The target is a bacterial tetrapyrrole methylase domain-containing protein.

Target sequence: MHDEQLVVIGTGIRTIGQMTTESIAWIKKADKVVYIVSDPIAENLIKTLNPEGAESMYQLYAENKQRIDTYNEMIEKVLGYVREGKRVCFAAYGHPGVFAYPTHESVRRAKAEGFKARMLPGVSAEDCLFADMNIDPAMSGCQSYEATDFLINGRMIDPSSHVILWQIGVLGDATFKKVAYDTKGWPQLLQKLFQYYSPYHVAYVYEAPLFPGVEPVIRPTSLIMLPYSGVSAISTLYIPPGQPPRPDYATAYSLGLMQYPGAAHQQPAQQPQPNGHQPIAPPPAPPAPQQTTSDSQE

Starting minibinder sequence: MDKHLWRRKDNLIFKKVAKLFPKLYLKIDAMGPDGLDAYKEYEKIFAEFYKEVKKYDDNSDKDEVDKFFERILKKLEELEKKIN

Structure prediction before any mutation:
Amino acid sequence: MHDEQLVVIGTGIRTIGQMTTESIAWIKKADKVVYIVSDPIAENLIKTLNPEGAESMYQLYAENKQRIDTYNEMIEKVLGYVREGKRVCFAAYGHPGVFAYPTHESVRRAKAEGFKARMLPGVSAEDCLFADMNIDPAMSGCQSYEATDFLINGRMIDPSSHVILWQIGVLGDATFKKVAYDTKGWPQLLQKLFQYYSPYHVAYVYEAPLFPGVEPVIRPTSLIMLPYSGVSAISTLYIPPGQPPRPDYATAYSLGLMQYPGAAHQQPAQQPQPNGHQPIAPPPAPPAPQQTTSDSQE
Amino acid sequence: MDKHLWRRKDNLIFKKVAKLFPKLYLKIDAMGPDGLDAYKEYEKIFAEFYKEVKKYDDNSDKDEVDKFFERILKKLEELEKKIN
């Protein structure tokens, strides 16, 4: 029987209603629930579930402090309780594995020190986007990137897919800000996007609803007008496909899924596998994009 | 965190509202399918709360802010009575 000494969970994007039942059970069971959720209603839910063990880490953020320093302080607080022999639940905004360095690193370091640790899945802003905008990522594919990583690491776009760029309101800024973020990366982002799309291609500034009963922000903009579209620290950019996919007719024909137009008389040999042995498990789903830092909740 | 909620975190009536929202959520969730109508009402109260709280700042009249939070609290308490 496994009985984790550290479990990392997500509270979802909405202040209430997006915790899994398993995550709620771990909050109740823990000796300490250490959290970075600063919304007072979400905070009171955690305190109601575990009044003796709830402890905020939001105060570790400070104006102009490097985010990595805050993350290392969070990790050390979490590990400190684990080393004391406490059962620790680390509660993070959204999905705890999506753009979430202190959560992954806490699990990695706890395991390296010989403790049982794991992360549970949660609800990310991208999950909310799929629901709110009626997008099935399987139907056209989906590329998701944090916007600064997209710019500096040579990521490429398939313009026939859905494209999601998160944290566009904090483009190029590695520090915590309470008010406004620097927008210095807009010319570079637009220059890159124009390699794939018309400047007049319509995209959407998306903000998931933070509260039950509240509508999402879904604001259309041309790409060229994006810097003037009211982007905030919690904004995500959704870019719908700009062109249809180009089918690989030869491959489709070889698999028996369509007739190849240039070889209408020709059928590939379609022989069953001779041994029909155990089926191969499908590959794991690709990793979901990471959540923004807790300062993006404003 | 939403700036408007942060400004009000020390208001005594807001503190009651902020505790009652999660309490009611847990009660409604425990009702299973029988709680769906109550949850719809809960969502409406929450949406009204958020829409209105954004209208106030540090210069807002205290009596108006208190009246607003009292109205939300009353709606939450009335919902609680319906589901008891």

Every structure and every effect on binding described here comes from a prediction model, not from a laboratory measurement.

## Round 1: Asp34 and Tyr39

As a result of D34K+Y39W, predicted affinity increases. Both swaps sit in the binder's third helix. Tyr39 only grazes the target's Pro212, whereas Trp39 rests against it, plausibly because the broader ring covers a proline better. Position 34 has no lasting target contact as either aspartate or lysine. The contacts point to the tryptophan, but the swaps arrive together, so neither can take sole credit. Both enter the working design.

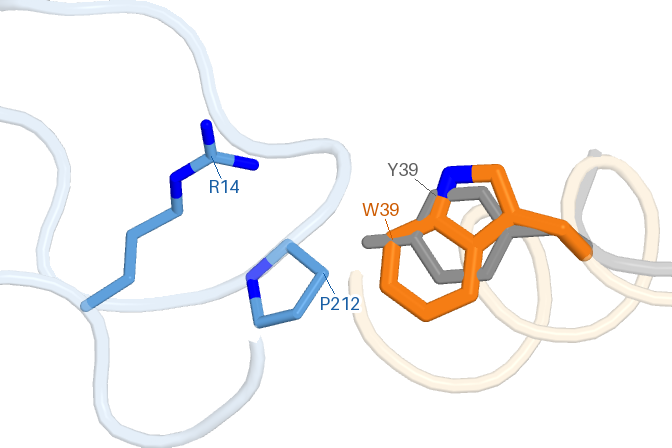
Y39W beside the target's Arg14 and Pro212, with the old side chain in gray, the new one in orange and target residues in blue. Only one of the repeated predictions is pictured each time, with dashes for its possible hydrogen bonds; only those that persist from model to model count as bonds in the text.

## Round 2: Leu5 and Phe46

Next is L5K+F46W, and predicted affinity for the target worsens. In the first helix, Leu5 lies against the target's Pro40 and Phe211, nonpolar partners that the charged Lys5 gives up. In the third helix, Trp46 keeps the hold that Phe46 has on target Ile41, Phe211 and Pro212, but loses Thr15 and Ile16. The binder shifts, bringing its Tyr42 onto target Ile16 while its Met1 and Asp2 leave target Ser38 and Phe211. Neither swap is kept.

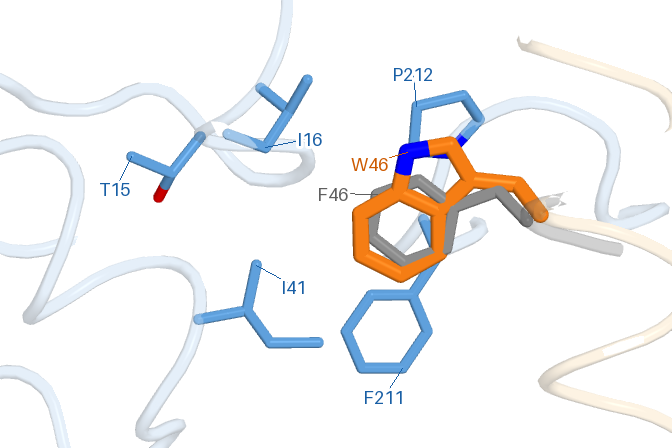
F46W among the target's Thr15, Ile16, Ile41, Phe211 and Pro212.

## Round 3: Ala18 and Glu43

Looking at A18I+E43H, the predicted binding verdict is strongly unfavorable. Ile18, in the second helix, settles against target Pro40, Ile41 and Asn44, which alanine only brushes. His43, in the third, keeps the glutamate's contact with target Pro212 but loses Gly213. The binder also moves, and its N-terminal end lets go of target Ser38 and Phe211. Closer packing at one spot can come with losses elsewhere, and the working design stands.

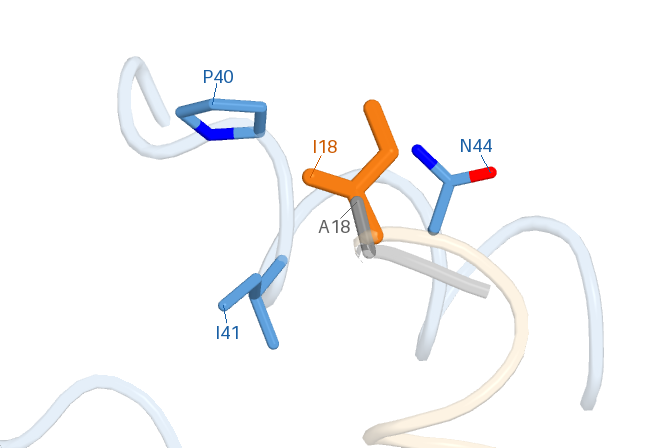
A18I facing the target's Pro40, Ile41 and Asn44.

## Round 4: Asp2 and Phe49

The predicted affinity conferred by D2R+F49R trails that of the working design. Asp2, in the binder's opening loop, leans on target Phe211, while Arg2 finds no stable partner. In the third helix, Arg49 meets target Ile41 more fully than Phe49 does, although a charge may be poorly placed beside that nonpolar side chain. The binder repositions, parting its Met1 from target Ser38 and its Leu5 from target Phe211. The pair is dropped.

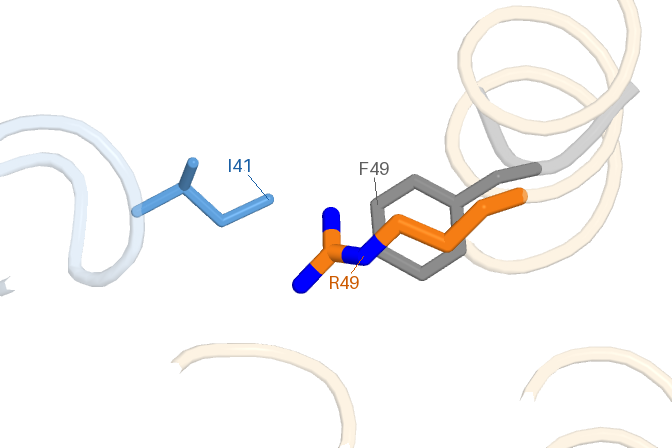
F49R next to the target's Ile41.

## Round 5: Glu43 and Tyr50

As a result of E43K+Y50M, predicted affinity decreases sharply. These third-helix positions line one target loop, with Glu43 against its Pro212 and Gly213, and Tyr50 against its Phe211 and Val214. One swap reverses a charge and the other removes an aromatic ring. The variant has no reliable placement on the target, so its new contacts cannot be read, and it is set aside.

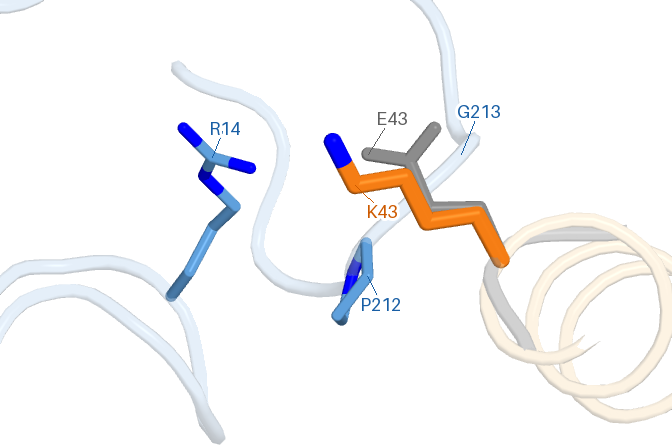
E43K, with the variant laid onto the earlier design's pose, near the target's Arg14, Pro212 and Gly213.

## Round 6: Leu26 and Tyr50

With L26I+Y50L in place, modelled affinity for the target is much worse. Leu26, in the second helix, normally nestles against Leu45 and Leu49 of a target helix, while the binder's Tyr50 covers target Phe211 and Val214. Both replacements are hydrophobic, yet no dependable bound arrangement emerges. This suggests that shape matters as well as oiliness at one or both sites. The working design is unchanged.

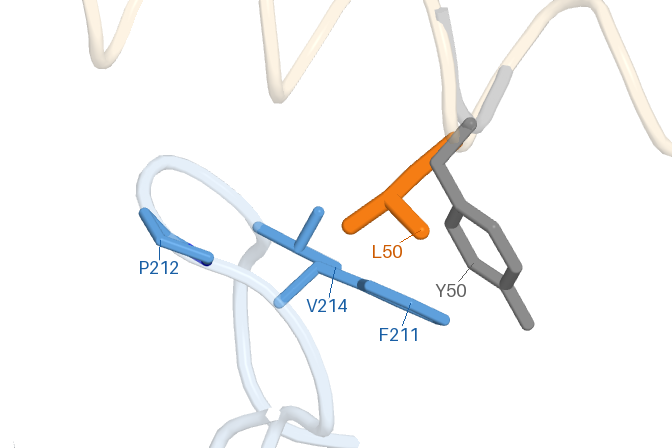
Y50L, with the variant laid onto the earlier design's pose, beside the target's Phe211, Pro212 and Val214.

## Round 7: Ala47

For A47L, the computed binding verdict is unfavorable. Ala47, in the third helix, sits against target Gly213, whereas Leu47 touches target Val214 instead. Glycine has no side chain, so a small methyl group can approach its backbone closely, and leucine is probably too bulky for the same spot. Since this swap comes alone, the loss can be assigned to it. Alanine stays.

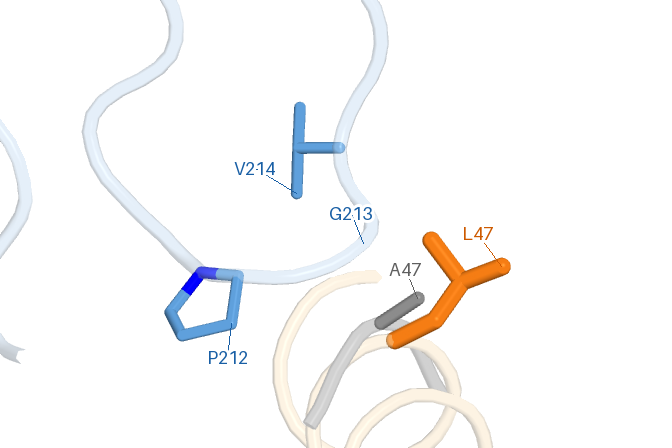
A47L alongside the target's Pro212, Gly213 and Val214.

## Round 8: Leu26 and Glu43

The affinity expected from L26I+E43Q falls far below that of the working design. Isoleucine moves the branch point of the side chain facing target Leu45 and Leu49. Glutamine removes the charge from the one facing target Pro212 and Gly213, while keeping its length. Conservative as both swaps look, the binder's position becomes too uncertain to interpret. Either could be responsible, and neither is carried forward.

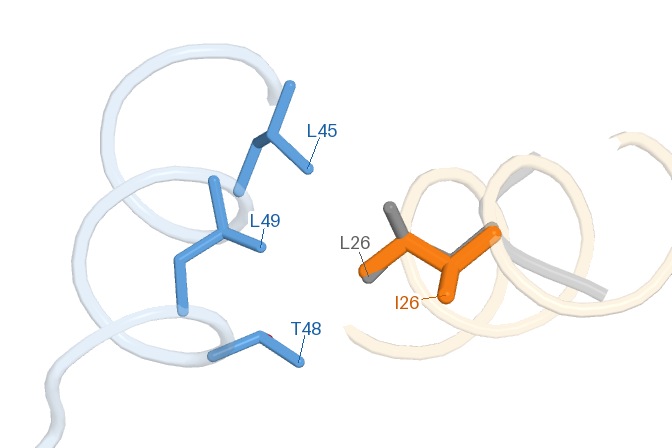
L26I near the target's Leu45, Thr48 and Leu49.

## Round 9: Phe14 and Phe46

As a result of F14L+F46R, computed affinity drops steeply. In the second helix, Leu14 loses the contact that Phe14 makes with target Pro40. Arg46 hydrogen-bonds to the backbone of target Ile16 and still touches Ile16 and Pro212, but abandons Thr15, Ile41 and Phe211.

In the altered pose, the binder's Lys9 forms a salt bridge with the target's Glu43, and its Tyr50 hydrogen-bonds to target Asp39, while its N-terminal end leaves target Ser38 and Phe211. The new polar bonds apparently cannot repay the lost packing, and the swaps are discarded.

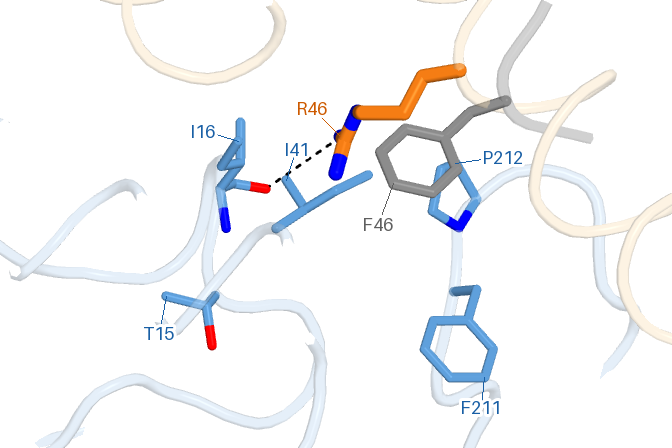
F46R among the target's Thr15, Ile16, Ile41, Phe211 and Pro212.

## Round 10: Pro22 and Ala47

This round brings P22A+A47V, and predicted affinity worsens greatly. Pro22, in the second helix, presses its ring against target Asn44 and Leu45. Alanine removes both that ring and its constraint on the backbone, while Val47 adds bulk where the binder meets target Gly213. Crowding there would fit the A47L result, but there is no trustworthy pose to confirm it. The working design keeps both original residues.

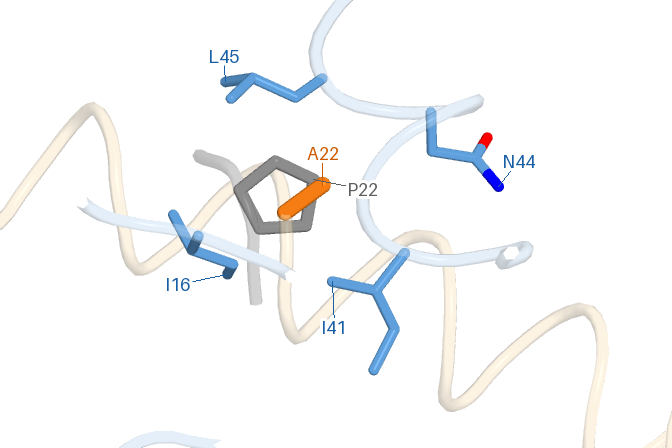
P22A beside the target's Ile16, Ile41, Asn44 and Leu45.

## Round 11: Glu43

Looking at E43N, the modelled binding verdict is heavily unfavorable. The shorter, neutral Asn43 only skims target Pro212 and Gly213, and the binder's neighboring Trp39 loses its hold on that proline too. This lone swap shows that position 43 matters in its own right. Reach may be part of the reason, but the glutamine, histidine and lysine variants also fare badly in their pairs, so the negative charge may count as well. Glutamate remains.

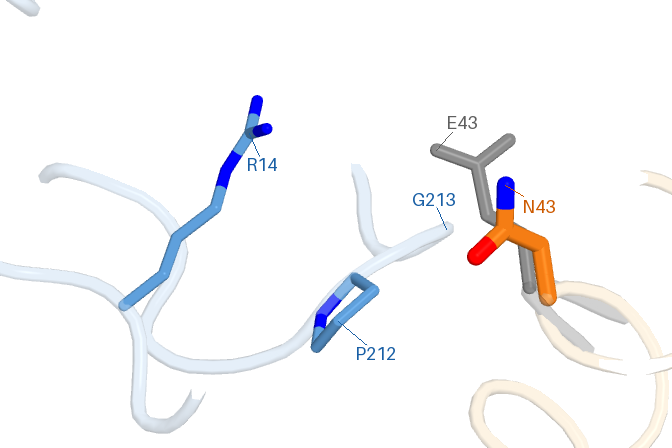
E43N near the target's Arg14, Pro212 and Gly213.

## Round 12: Phe14 and Phe46

The predicted affinity conferred by F14K+F46L is lower than that of the working design. Lys14 leaves target Pro40, and the smaller Leu46 retains target Ile16 and Pro212 but not Thr15, Ile41 or Phe211. As the binder shifts, its Trp6 finds target Pro40 and Ile41 and its Arg7 finds Pro40, but its N-terminal contacts with target Ser38 and Phe211 disappear. Like tryptophan and arginine, leucine fails to span the patch that Phe46 covers. Both phenylalanines stay.

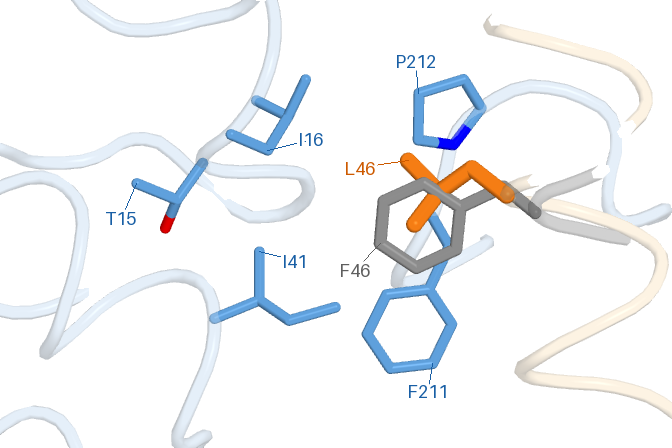
F46L among the target's Thr15, Ile16, Ile41, Phe211 and Pro212.

## Round 13: Pro22 and Tyr42

As a result of P22Y+Y42F, expected affinity decreases by a wide margin. Tyr22 puts a large ring where compact proline fits against target Asn44 and Leu45. In the third helix, Phe42 removes the hydroxyl from a residue in only light contact with target Ile16 and Pro212. Losing the proline is a reasonable suspect, but the variant cannot be placed with confidence and neither swap is tested alone. Both are rejected.

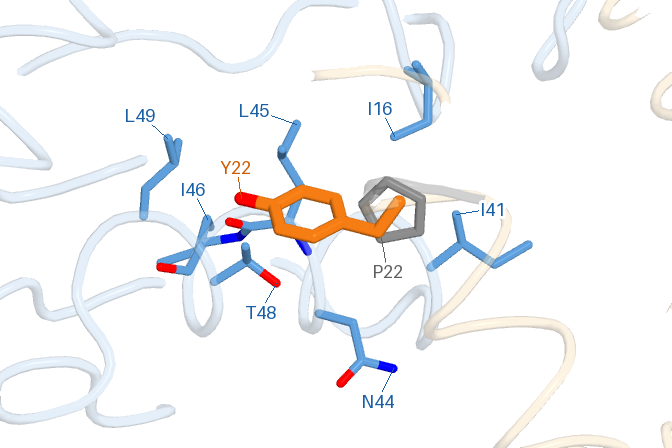
P22Y, with the variant laid onto the earlier design's pose, amid target residues including Ile16, Ile41, Asn44 and Leu45.

## Round 14: Leu12 and Lys51

The next pair is L12E+K51N, and predicted affinity for the target improves. Position 12 in the second helix and position 51 in the third make no persistent target contact before or after, so the contacts do not explain the gain. Both swaps move the binder's net charge in the negative direction and might act indirectly. They join Lys34 and Trp39 in the working design.

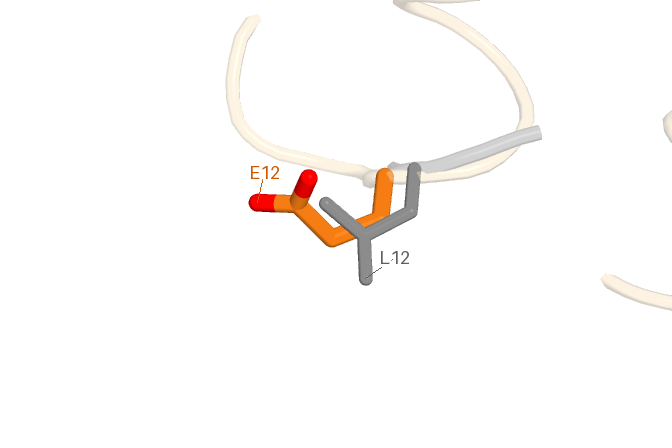
L12E, with no target residue close enough to be drawn.

## Round 15: Leu5 and Tyr25

For L5Q+Y25F, the predicted binding verdict is unfavorable. In the current working design, Leu5 touches target Asp39, Pro40 and Phe211, and polar Gln5 holds none of them, echoing the earlier lysine. In the second helix, Phe25 keeps the tyrosine's contacts with target Ile16 and Gly17 but no longer reaches Leu45. Either loss could contribute, and neither swap is adopted.

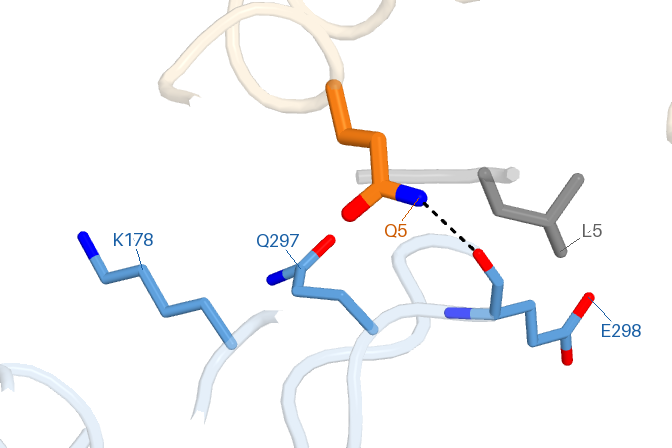
L5Q, with the old binder laid onto the new pose, shown with the target's Lys178, Gln297 and Glu298.

## Round 16: Arg8

The computed affinity conferred by R8W exceeds that of the working design. Neither arginine nor tryptophan engages the target steadily from this first-helix position, and the differences appear elsewhere. The binder's Trp6 gains contact with the target's Glu43, and its Ala18 with target Pro40. Meanwhile Ala18 loses a backbone hydrogen bond to target Asn44, and the binder's Asp2 leaves target Phe211. Trp8 may therefore help by adjusting how nearby residues sit. It is carried forward.

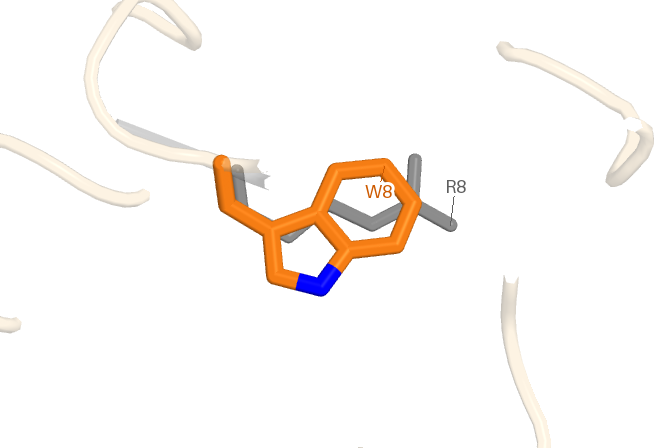
R8W, with no target residue near enough to appear.

## Round 17: Phe49

After F49L, predicted affinity holds about level. Phe49 makes only glancing contact with target Ile41, and Leu49 is similarly loose against target Ile41 and Phe211. The pose changes, with the binder's Phe46 gaining target Ile16 and its Ala47 losing target Gly213. An aromatic ring seems dispensable at position 49, but with no clear gain the working design keeps phenylalanine.

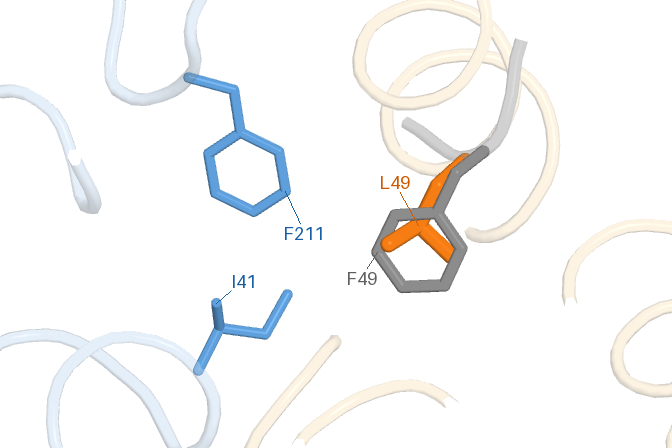
F49L beside the target's Ile41 and Phe211.

## The resulting design

The best design overall is the one from round 16: MDKHLWRWKDNEIFKKVAKLFPKLYLKIDAMGPKGLDAWKEYEKIFAEFYNEVKKYDDNSDKDEVDKFFERILKKLEELEKKIN

It carries R8W+L12E+D34K+Y39W+K51N and is predicted to bind far better than the starting design, with a confidently modelled interface. Of the new residues, only Trp39 steadily touches the target.

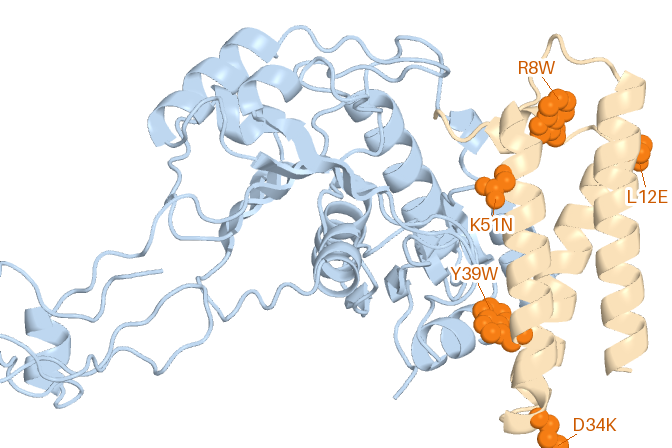
The whole final complex, with the target in pale blue, the binder in pale orange and the side chains that differ from the start as orange spheres.

## What this target wants

The predictions favor a binder that fits closely along the target loop from Phe211 to Val214. The binder's third helix does this with a broad ring at Trp39, glutamate at 43, a small alanine at 47 and an aromatic Tyr50, while Phe46 bridges from that loop to target Thr15 and Ile41. Single swaps support Glu43 and Ala47, whereas the other preferences rest on paired swaps and are less certain.

Along the target's stretch from Ser38 to Leu49, the favored side chains are mostly nonpolar. The binder's Trp6, Phe14 and Ala18 gather around target Pro40, with Trp6 also hydrogen-bonding to the backbone of target Ser38. Its Leu5 and Phe21 meet target Ile41, its compact Pro22 and its Leu26 lie along the target helix around Leu45, and its Tyr25 covers target Ile16 and Gly17 nearby.

The predictions argue against polar or charged residues at binder position 5, extra bulk at 47 and replacement of Glu43. Variants that alter the binder's Phe14, Pro22, Leu26, Phe46 or Tyr50 also lose ground, even when the chemistry looks similar. They favor preserving this core and seeking gains at lightly touching or noncontacting positions around it.